# Designing a nanobody against a Microvirga antitoxin-like protein

Our target is the antitoxin Xre/MbcA/ParS-like toxin-binding domain-containing protein from Microvirga.

Target sequence: MPLNGSDREFTPYTAEKVDPLVDQAITHLERQIEQLRSLKGATPEIAMVIGKAHEIFGDLGALWLVRQNQVLQARPLDLIAQGKTDQVLQLLGQIEYGVYV

Starting nanobody, numbered sequentially: QVQLQESGGGLVQPGGSLTLSCAASGYDFRLLTLGWFRQAPGKENEGVAAITSRVGRTTYADSVKGRFTISRDNAKDTVYLRMNSLKPEDTAIYYCASNVPNFESDGSEEYWGQGTQVTVSS

Co-folded model of the target and the binder:
């Protein structure tokens, strides 16, 4: 399998053009790490949700709280801050049980 | 992709006992919520029992509480349904089903076995 694209017709990318894309991805990940660190010392309510998310997603559980959620249309952490923890827990239950609920 | 294989069905007299098994493969068993559905002739599928991943919390249909016990053996990648005090109305095809969380979609996917017949003779 060829490792370069020299035998394909497309516009070549250069380091100057792609370095900002790499920086953008790095910045995104750094913000996620910062959000995860802020979960340390969680309130009992947030700790319960972290625990449930860990049961479902394993090591990615805490990250699930700080990512934009496609079903909730918000970050789960933000909904908890708005007093909508029941919606977050309901979604986790749907993900966990699927057709059994 | 998850594959589920049921076994242990058969013919039993009212008041008798059976244990169904469901062997899972093709995924990390510890992450699966697994359980049982049943379908009697001419009726819709009915959830019977489920056991969650990791912690192993159980839930049961009201019609089987106190008579059926679901358990999991993570070393054997197998879920069991122990059915006691069987009644003619428990006659059905029993299906093992698994729910697989999907982190990227914030949802889950379901997989089903082929089913095993349980017949409680009157």
């Amino acid at each position: 399998m060829p490792l370069n694209g020299s035998d394909r017709e497309f516009t070549p990318y250069t380091a100057e053009k792609v370095d900002p894309l790499v920086d953008q991805a790095i910045t995104h990940l750094e913000r996620q790490i910062e959000q995860l660190r802020s979960l340390k010392g969680a309130t009992p309510e947030i700790a319960m949700v972290i625990g449930k998310a860990h049961e479902i997603f394993g090591d990615l559980g805490a990250l699930w709280l700080v990512r934009q959620n496609q079903v909730l249309q918000a970050r789960p952490l933000d909904l908890i801050a708005q007093g909508k923890t029941d919606q977050v827990l309901q979604l986790l239950g749907q993900i966990e049980y699927g057709v059994y609920v | 992709q998850v594959q589920l294989q049921e076994s242990g069905g058969g013919l039993v007299q009212p008041g008798g006992s059976l244990t169904l098994s469901c062997a899972a493969s093709g995924y990390d068993f510890r992450l699966l919520t697994l359980g049982w559905f049943r379908q009697a002739p001419g009726k819709e599928n009915e959830g019977v029992a489920a056991i969650t991943s990791r912690v192993g919390r159980t839930t049961y249909a009201d019609s089987v509480k106190g008579r059926f016990t679901i358990s999991r053996d993570n070393a054997k990648d197998t879920v069991y349904l122990r059915m006691n005090s069987l009644k003619p109305e428990d006659t059905a095809i029993y299906y093992c089903a698994s729910n697989v969380p999907n982190f990227e979609s914030d949802g889950s996917e379901e997989y089903w076995g082929q089913g095993t017949q349980v017949t409680v003779s009157s």

Every structure and binding outcome here comes from computation, with nothing measured.

## 1. Pro101Lys

We begin in the nanobody's CDR3, where Pro101 rests against target Ile56, Phe57 and Ile95. Here's the deal with Pro101Lys: it's predicted to bind far worse. No reliable pose emerges. A charged, flexible side chain presumably suits this hydrophobic patch poorly.

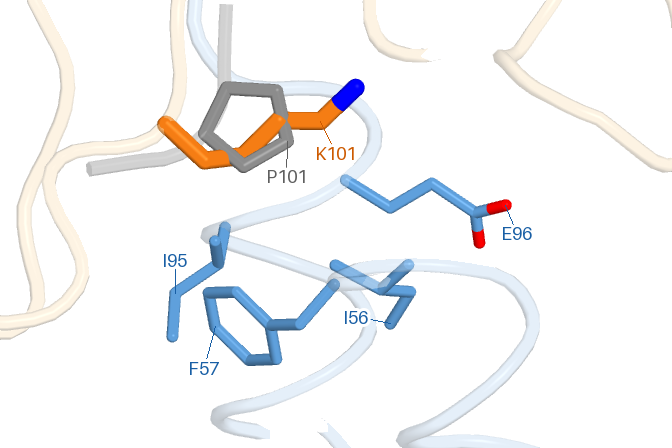
Pro101Lys near target Ile56, Phe57 and Ile95, with the old side chain gray, the new one orange and target residues blue. The close-ups each come from a single predicted structure, whose polar contacts are dashed; the text goes by what most predictions agree on, which may be fewer bonds.

## 2. Asn99Trp and Gly107Asp

In CDR3, Asn99 hydrogen-bonds to the target backbone at Ile95 and Glu96 and lies against Tyr97, while Gly107 grazes target Ile95. This variant's predicted affinity sinks far below the starting design's. Its pose is uncertain. Tryptophan may be too bulky here, though aspartate could also contribute.

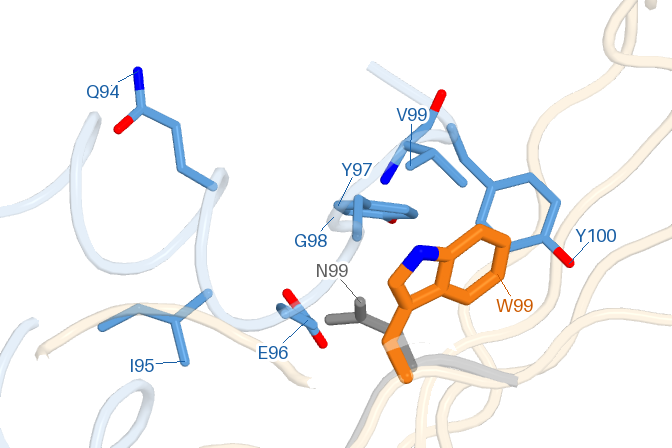
Asn99Trp, overlaid on the earlier pose, near target Ile95, Glu96 and Tyr97.

## 3. Ser108Ala

Ser108, also in CDR3, sits against target Ile95. I'd call Ser108Ala a loser for predicted binding. We get no dependable pose, but alanine removes only a hydroxyl, so that group probably matters.

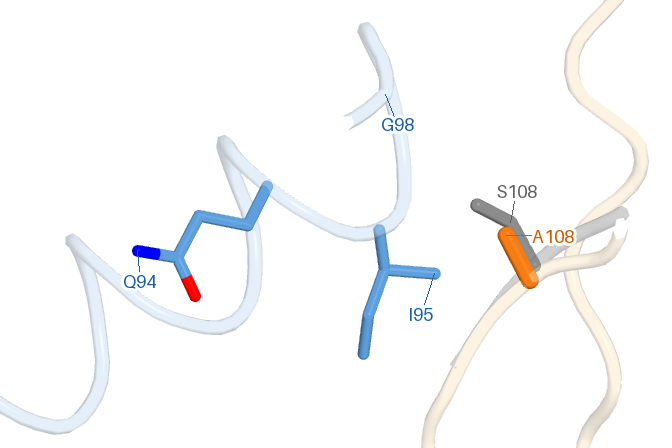
Ser108Ala near target Gln94, Ile95 and Gly98.

## 4. Phe103Leu and Ser105Tyr

CDR3's Phe103 nestles among target Phe57, Leu60, Leu63, Trp64 and Arg67, and its backbone hydrogen-bonds to that arginine. Our Ser105 just brushes target Gln70 and Val71. So here's the deal with this variant: it's predicted to bind far worse. The model can't place it confidently. I suspect leucine underfills the aromatic pocket, but we can't separate the mutations.

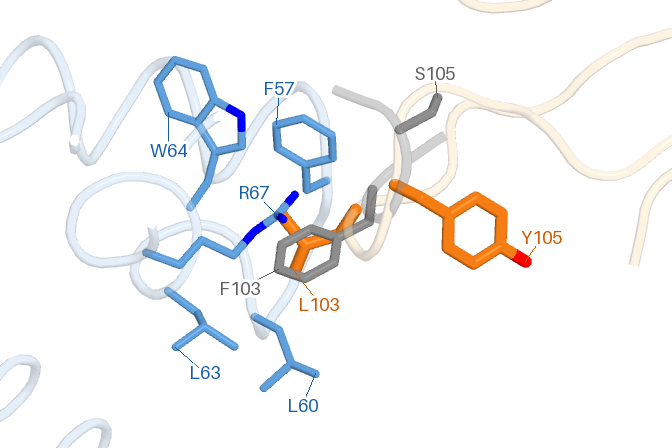
Phe103Leu and Ser105Tyr, with target Phe57, Leu60, Leu63, Trp64 and Arg67.

## 5. Ser105Arg and Gly107Thr

These CDR3 positions are peripheral: Ser105 skims target Gln70 and Val71, and Gly107 skims target Ile95. The variant's predicted affinity rises above the starting design's, so we carry both mutations forward. Arg105 keeps the same faint contacts, and Thr107 adds a light touch on target Val71. That hardly explains the gain, though replacing glycine might steady the loop.

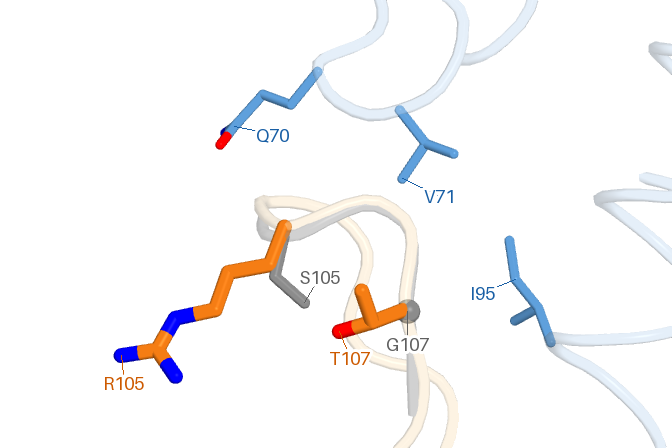
Ser105Arg and Gly107Thr near target Gln70, Val71 and Ile95.

## 6. Asp106Gly

Between them, our Asp106 hydrogen-bonds to target Trp64, Asn69 and the backbone of Gln70. I'd call Asp106Gly a loser for predicted binding. There's no trustworthy pose. Glycine likely removes a polar anchor and loosens the loop.

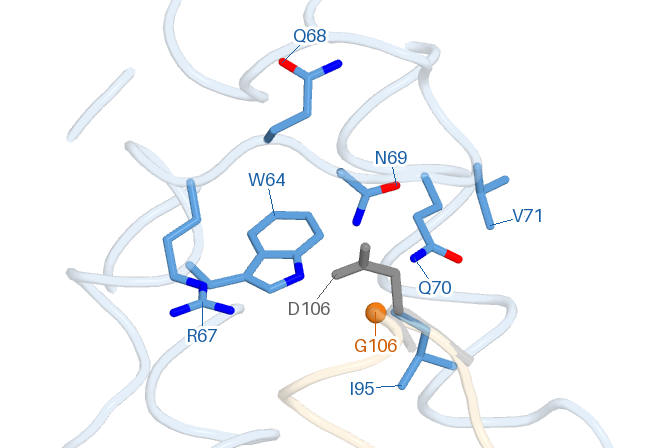
Asp106Gly near target Trp64, Arg67, Asn69 and Gln70.

## 7. Thr52Tyr and Thr59Val

Now to CDR2, where Thr52 leans on target Glu96 and Tyr97, and Thr59 has no lasting contact. Here's the deal: this variant is expected to bind worse. Tyr52 keeps only target Tyr97, and Val59 stays uninvolved. Hydrogen bonds vanish from our Thr33 to target Glu96, and from our Gly35 and Ala97 to target Tyr100. Perhaps the larger ring displaces this stretch of the target.

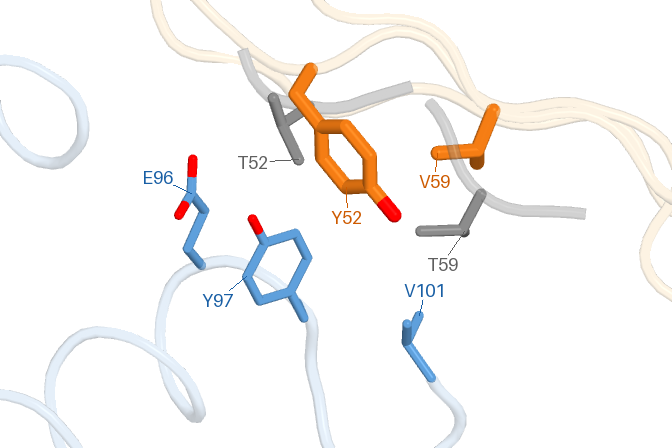
Thr52Tyr and Thr59Val, with target Glu96, Tyr97 and Val101.

## 8. Arg57Thr

CDR2's Arg57 forms salt bridges with target Glu55 and Glu96, but also sits near the positive target Lys52. The Arg57Thr variant's affinity probably stays level with the best design so far, and we keep arginine. Threonine merely grazes target Tyr97. Relief from repulsion may offset the lost salt bridges.

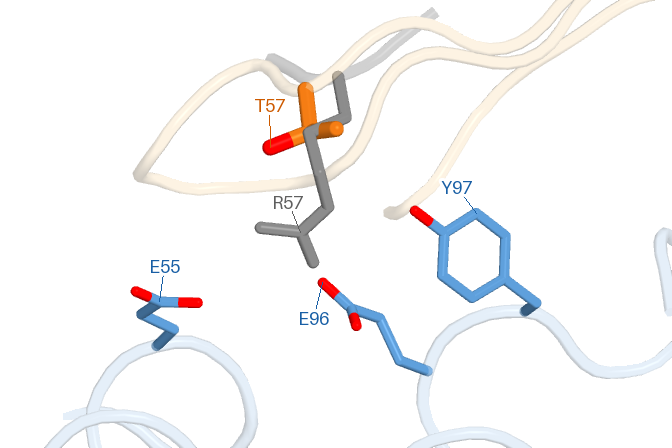
Arg57Thr near target Glu55, Glu96 and Tyr97.

## 9. Phe103Tyr

Back to our Phe103, in the pocket around target Phe57 and Trp64. I'd call Phe103Tyr neutral for predicted binding, so phenylalanine stays. Tyrosine adds hydrogen bonds to target Arg67 and the backbone of Leu60 and Trp64, but loses Leu63, while our Thr33 leaves target Tyr100. The new bonds may only repay the cost of burying a hydroxyl.

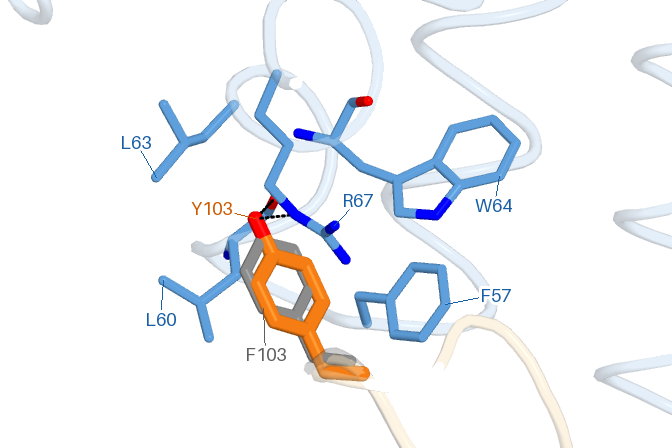
Phe103Tyr among target Phe57, Leu60, Leu63, Trp64 and Arg67.

## 10. Asn102Phe

Asn102, in CDR3, makes only glancing contact with target Phe57. So here's the deal with Asn102Phe: it's predicted to bind far worse. No convincing pose appears, and the old contact explains little. Asparagine may support the loop shape that positions its neighbors.

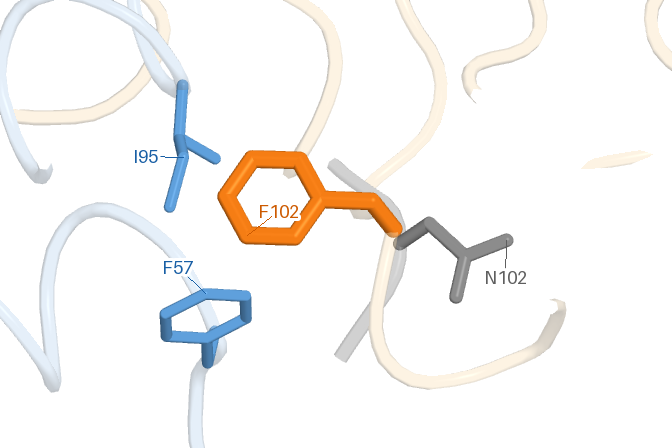
Asn102Phe, overlaid on the earlier pose, near target Phe57 and Ile95.

## 11. Thr33Asn and Val55His

CDR1's Thr33 hydrogen-bonds to the target backbone at Glu96 and rests on Tyr100. CDR2's Val55 touches target Glu55. This variant's affinity probably sinks below the best design so far. Asn33 keeps the hydrogen bond and His55 keeps its contact, but target Tyr100 loses both the packing from our position 33 and its bond to our Ala97. That looser hold could explain the drop.

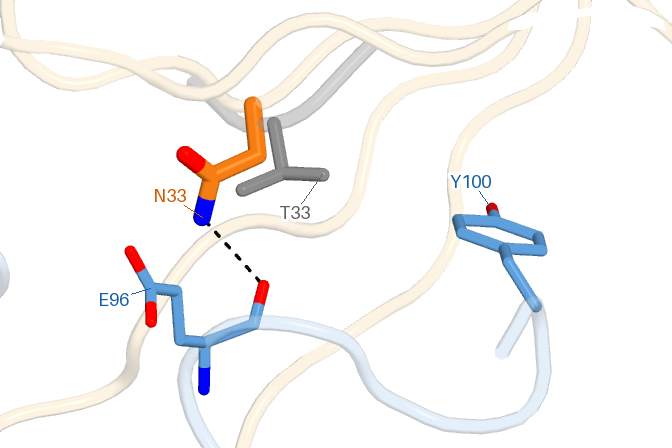
Thr33Asn near target Glu96 and Tyr100.

## 12. Glu110Thr

Late in CDR3, Glu110 lies against target Val99. I'd call Glu110Thr a winner for predicted binding, and we keep it. Threonine preserves that contact. Elsewhere, our Leu31 meets target Phe57 and our Pro101 leaves target Ile95. An uncharged, branched side chain plausibly makes a better neighbor for valine.

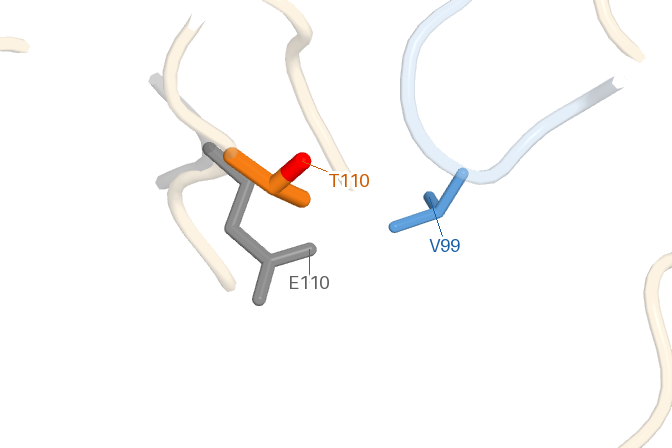
Glu110Thr beside target Val99.

## 13. Arg57Gln and Ser108Met

Our Arg57 pairs with target Glu55 and Glu96, and our Ser108 now hydrogen-bonds to the backbone of target Ile95. Here's the deal with this variant: it's expected to bind far worse. Gln57 only skims target Lys52 and Tyr97. Met108 lies against target Ile95 and Gly98 without the hydrogen bond, and our Asn99 trades its bond to target Ile95 for one to Tyr97. Since position 57 tolerated threonine and 108 fared poorly with alanine, I suspect the missing hydroxyl.

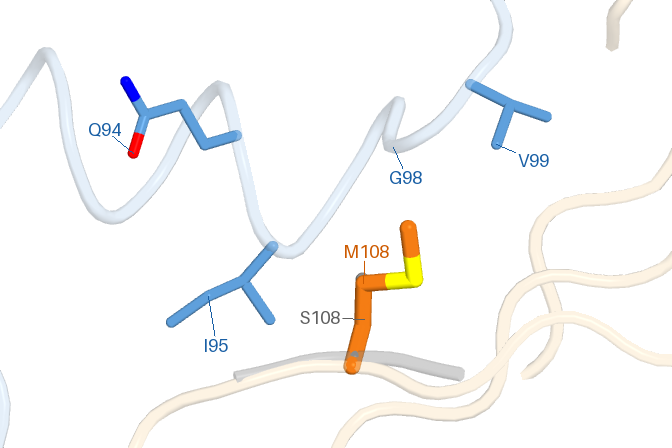
Ser108Met near target Gln94, Ile95, Gly98 and Val99.

## 14. Arg57Thr and Val100Lys

We again replace the salt-bridging Arg57, along with CDR3's Val100, which has no regular target contact. The variant's affinity probably stays level with the best design so far, so neither mutation is kept. Thr57 grazes target Tyr97, Lys100 finds no steady partner, and our Pro101 regains target Ile95. Again, those salt bridges look dispensable.

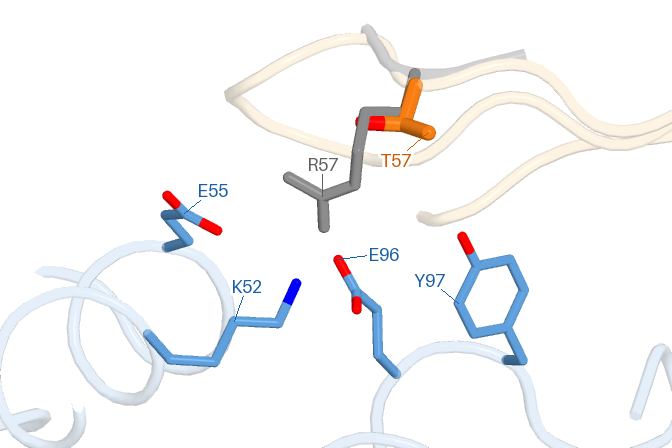
Arg57Thr near target Lys52, Glu55, Glu96 and Tyr97.

## 15. Gly35His and Ser98Trp

CDR1's Gly35 hydrogen-bonds through its backbone to target Tyr100, which CDR3's Ser98 lightly touches. I'd call this variant a winner for predicted binding, and both mutations stay. His35 lies against target Tyr97 and hydrogen-bonds to its backbone, while Trp98 has no stable target contact. Our Pro101 recovers target Ile95, though our Leu31 leaves target Phe57, and our Thr33 and Ala50 leave target Tyr100. Histidine may fill empty space, but tryptophan could help by bracing CDR3.

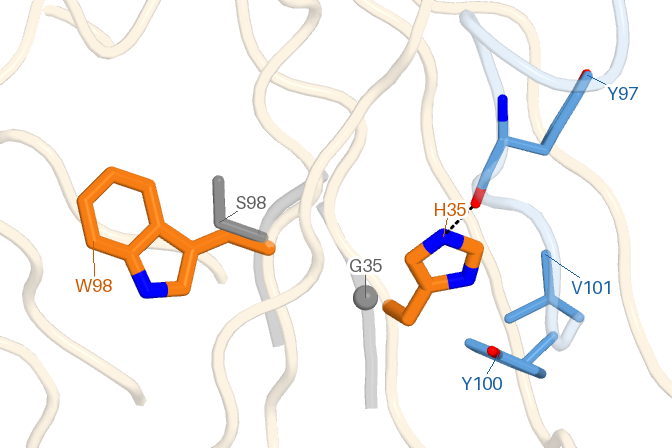
Gly35His and Ser98Trp near target Tyr97, Tyr100 and Val101.

## 16. His35Tyr and Asn99Gln

Our His35 and Asn99 both touch target Tyr97 and hydrogen-bond to the target backbone, His35 at Tyr97 and Asn99 at Ile95 and Glu96. So here's the deal: this variant is predicted to bind worse. Tyr35 keeps its bond but shifts its packing to target Tyr100. Gln99 touches target Tyr97 and Gly98 without those backbone bonds, and our Thr33 loses target Tyr97. Glutamine may be too long, although either mutation could be responsible.

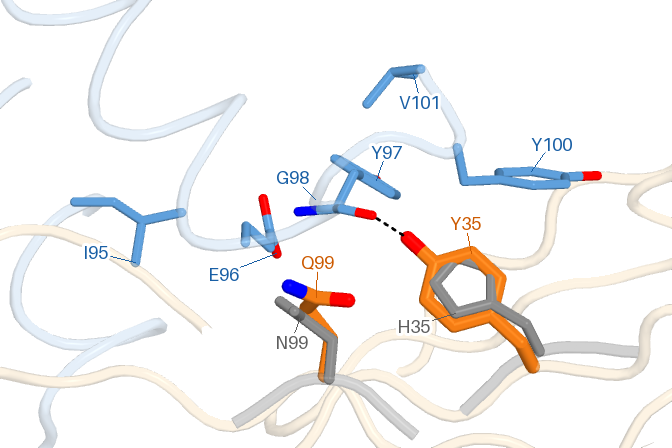
His35Tyr and Asn99Gln near target Ile95, Glu96, Tyr97 and Tyr100.

## What this target wants

The best design comes from variant 15 and carries Gly35His, Ser98Trp, Ser105Arg, Gly107Thr and Glu110Thr. It's predicted to bind far better than the start, with moderate confidence in the interface.

Final sequence: QVQLQESGGGLVQPGGSLTLSCAASGYDFRLLTLHWFRQAPGKENEGVAAITSRVGRTTYADSVKGRFTISRDNAKDTVYLRMNSLKPEDTAIYYCAWNVPNFERDTSETYWGQGTQVTVSS

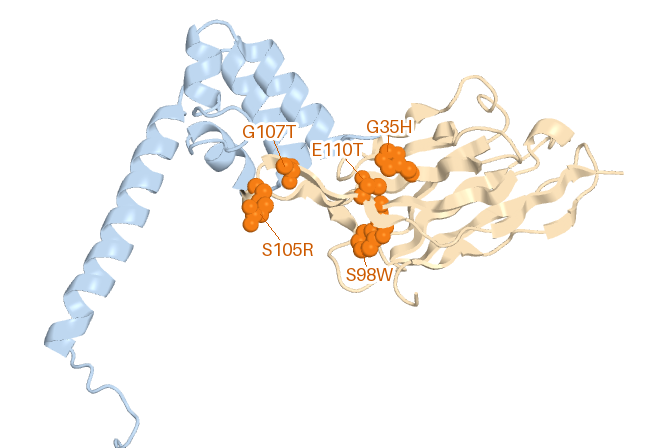
The final complex, with the target pale blue, the nanobody pale orange and changed side chains as orange spheres.

The predictions favor a CDR3 that covers the target's hydrophobic helical surface, with proline at 101 and phenylalanine or tyrosine at 103. They favor Asn102 between these, and Asp106 as a polar anchor, which in the final model also forms a salt bridge with target Arg67.

Along the target backbone from Ile95 to Tyr97, they favor well-placed hydrogen-bonding side chains: our Thr33, His35, Asn99 and Ser108. Beside target Val99, uncharged Thr110 is preferred to glutamate. Our position 57 can do without its charge, and Arg105 with Thr107, like Trp98 with His35, is supported only as a pair.

The predictions argue against lysine at 101, a bulky ring at 102, and removing the polar side chain at 106 or the hydroxyl at 108. Less certainly, since those mutations came in pairs, they discourage larger residues at 52 and 99 and losing the ring at 103.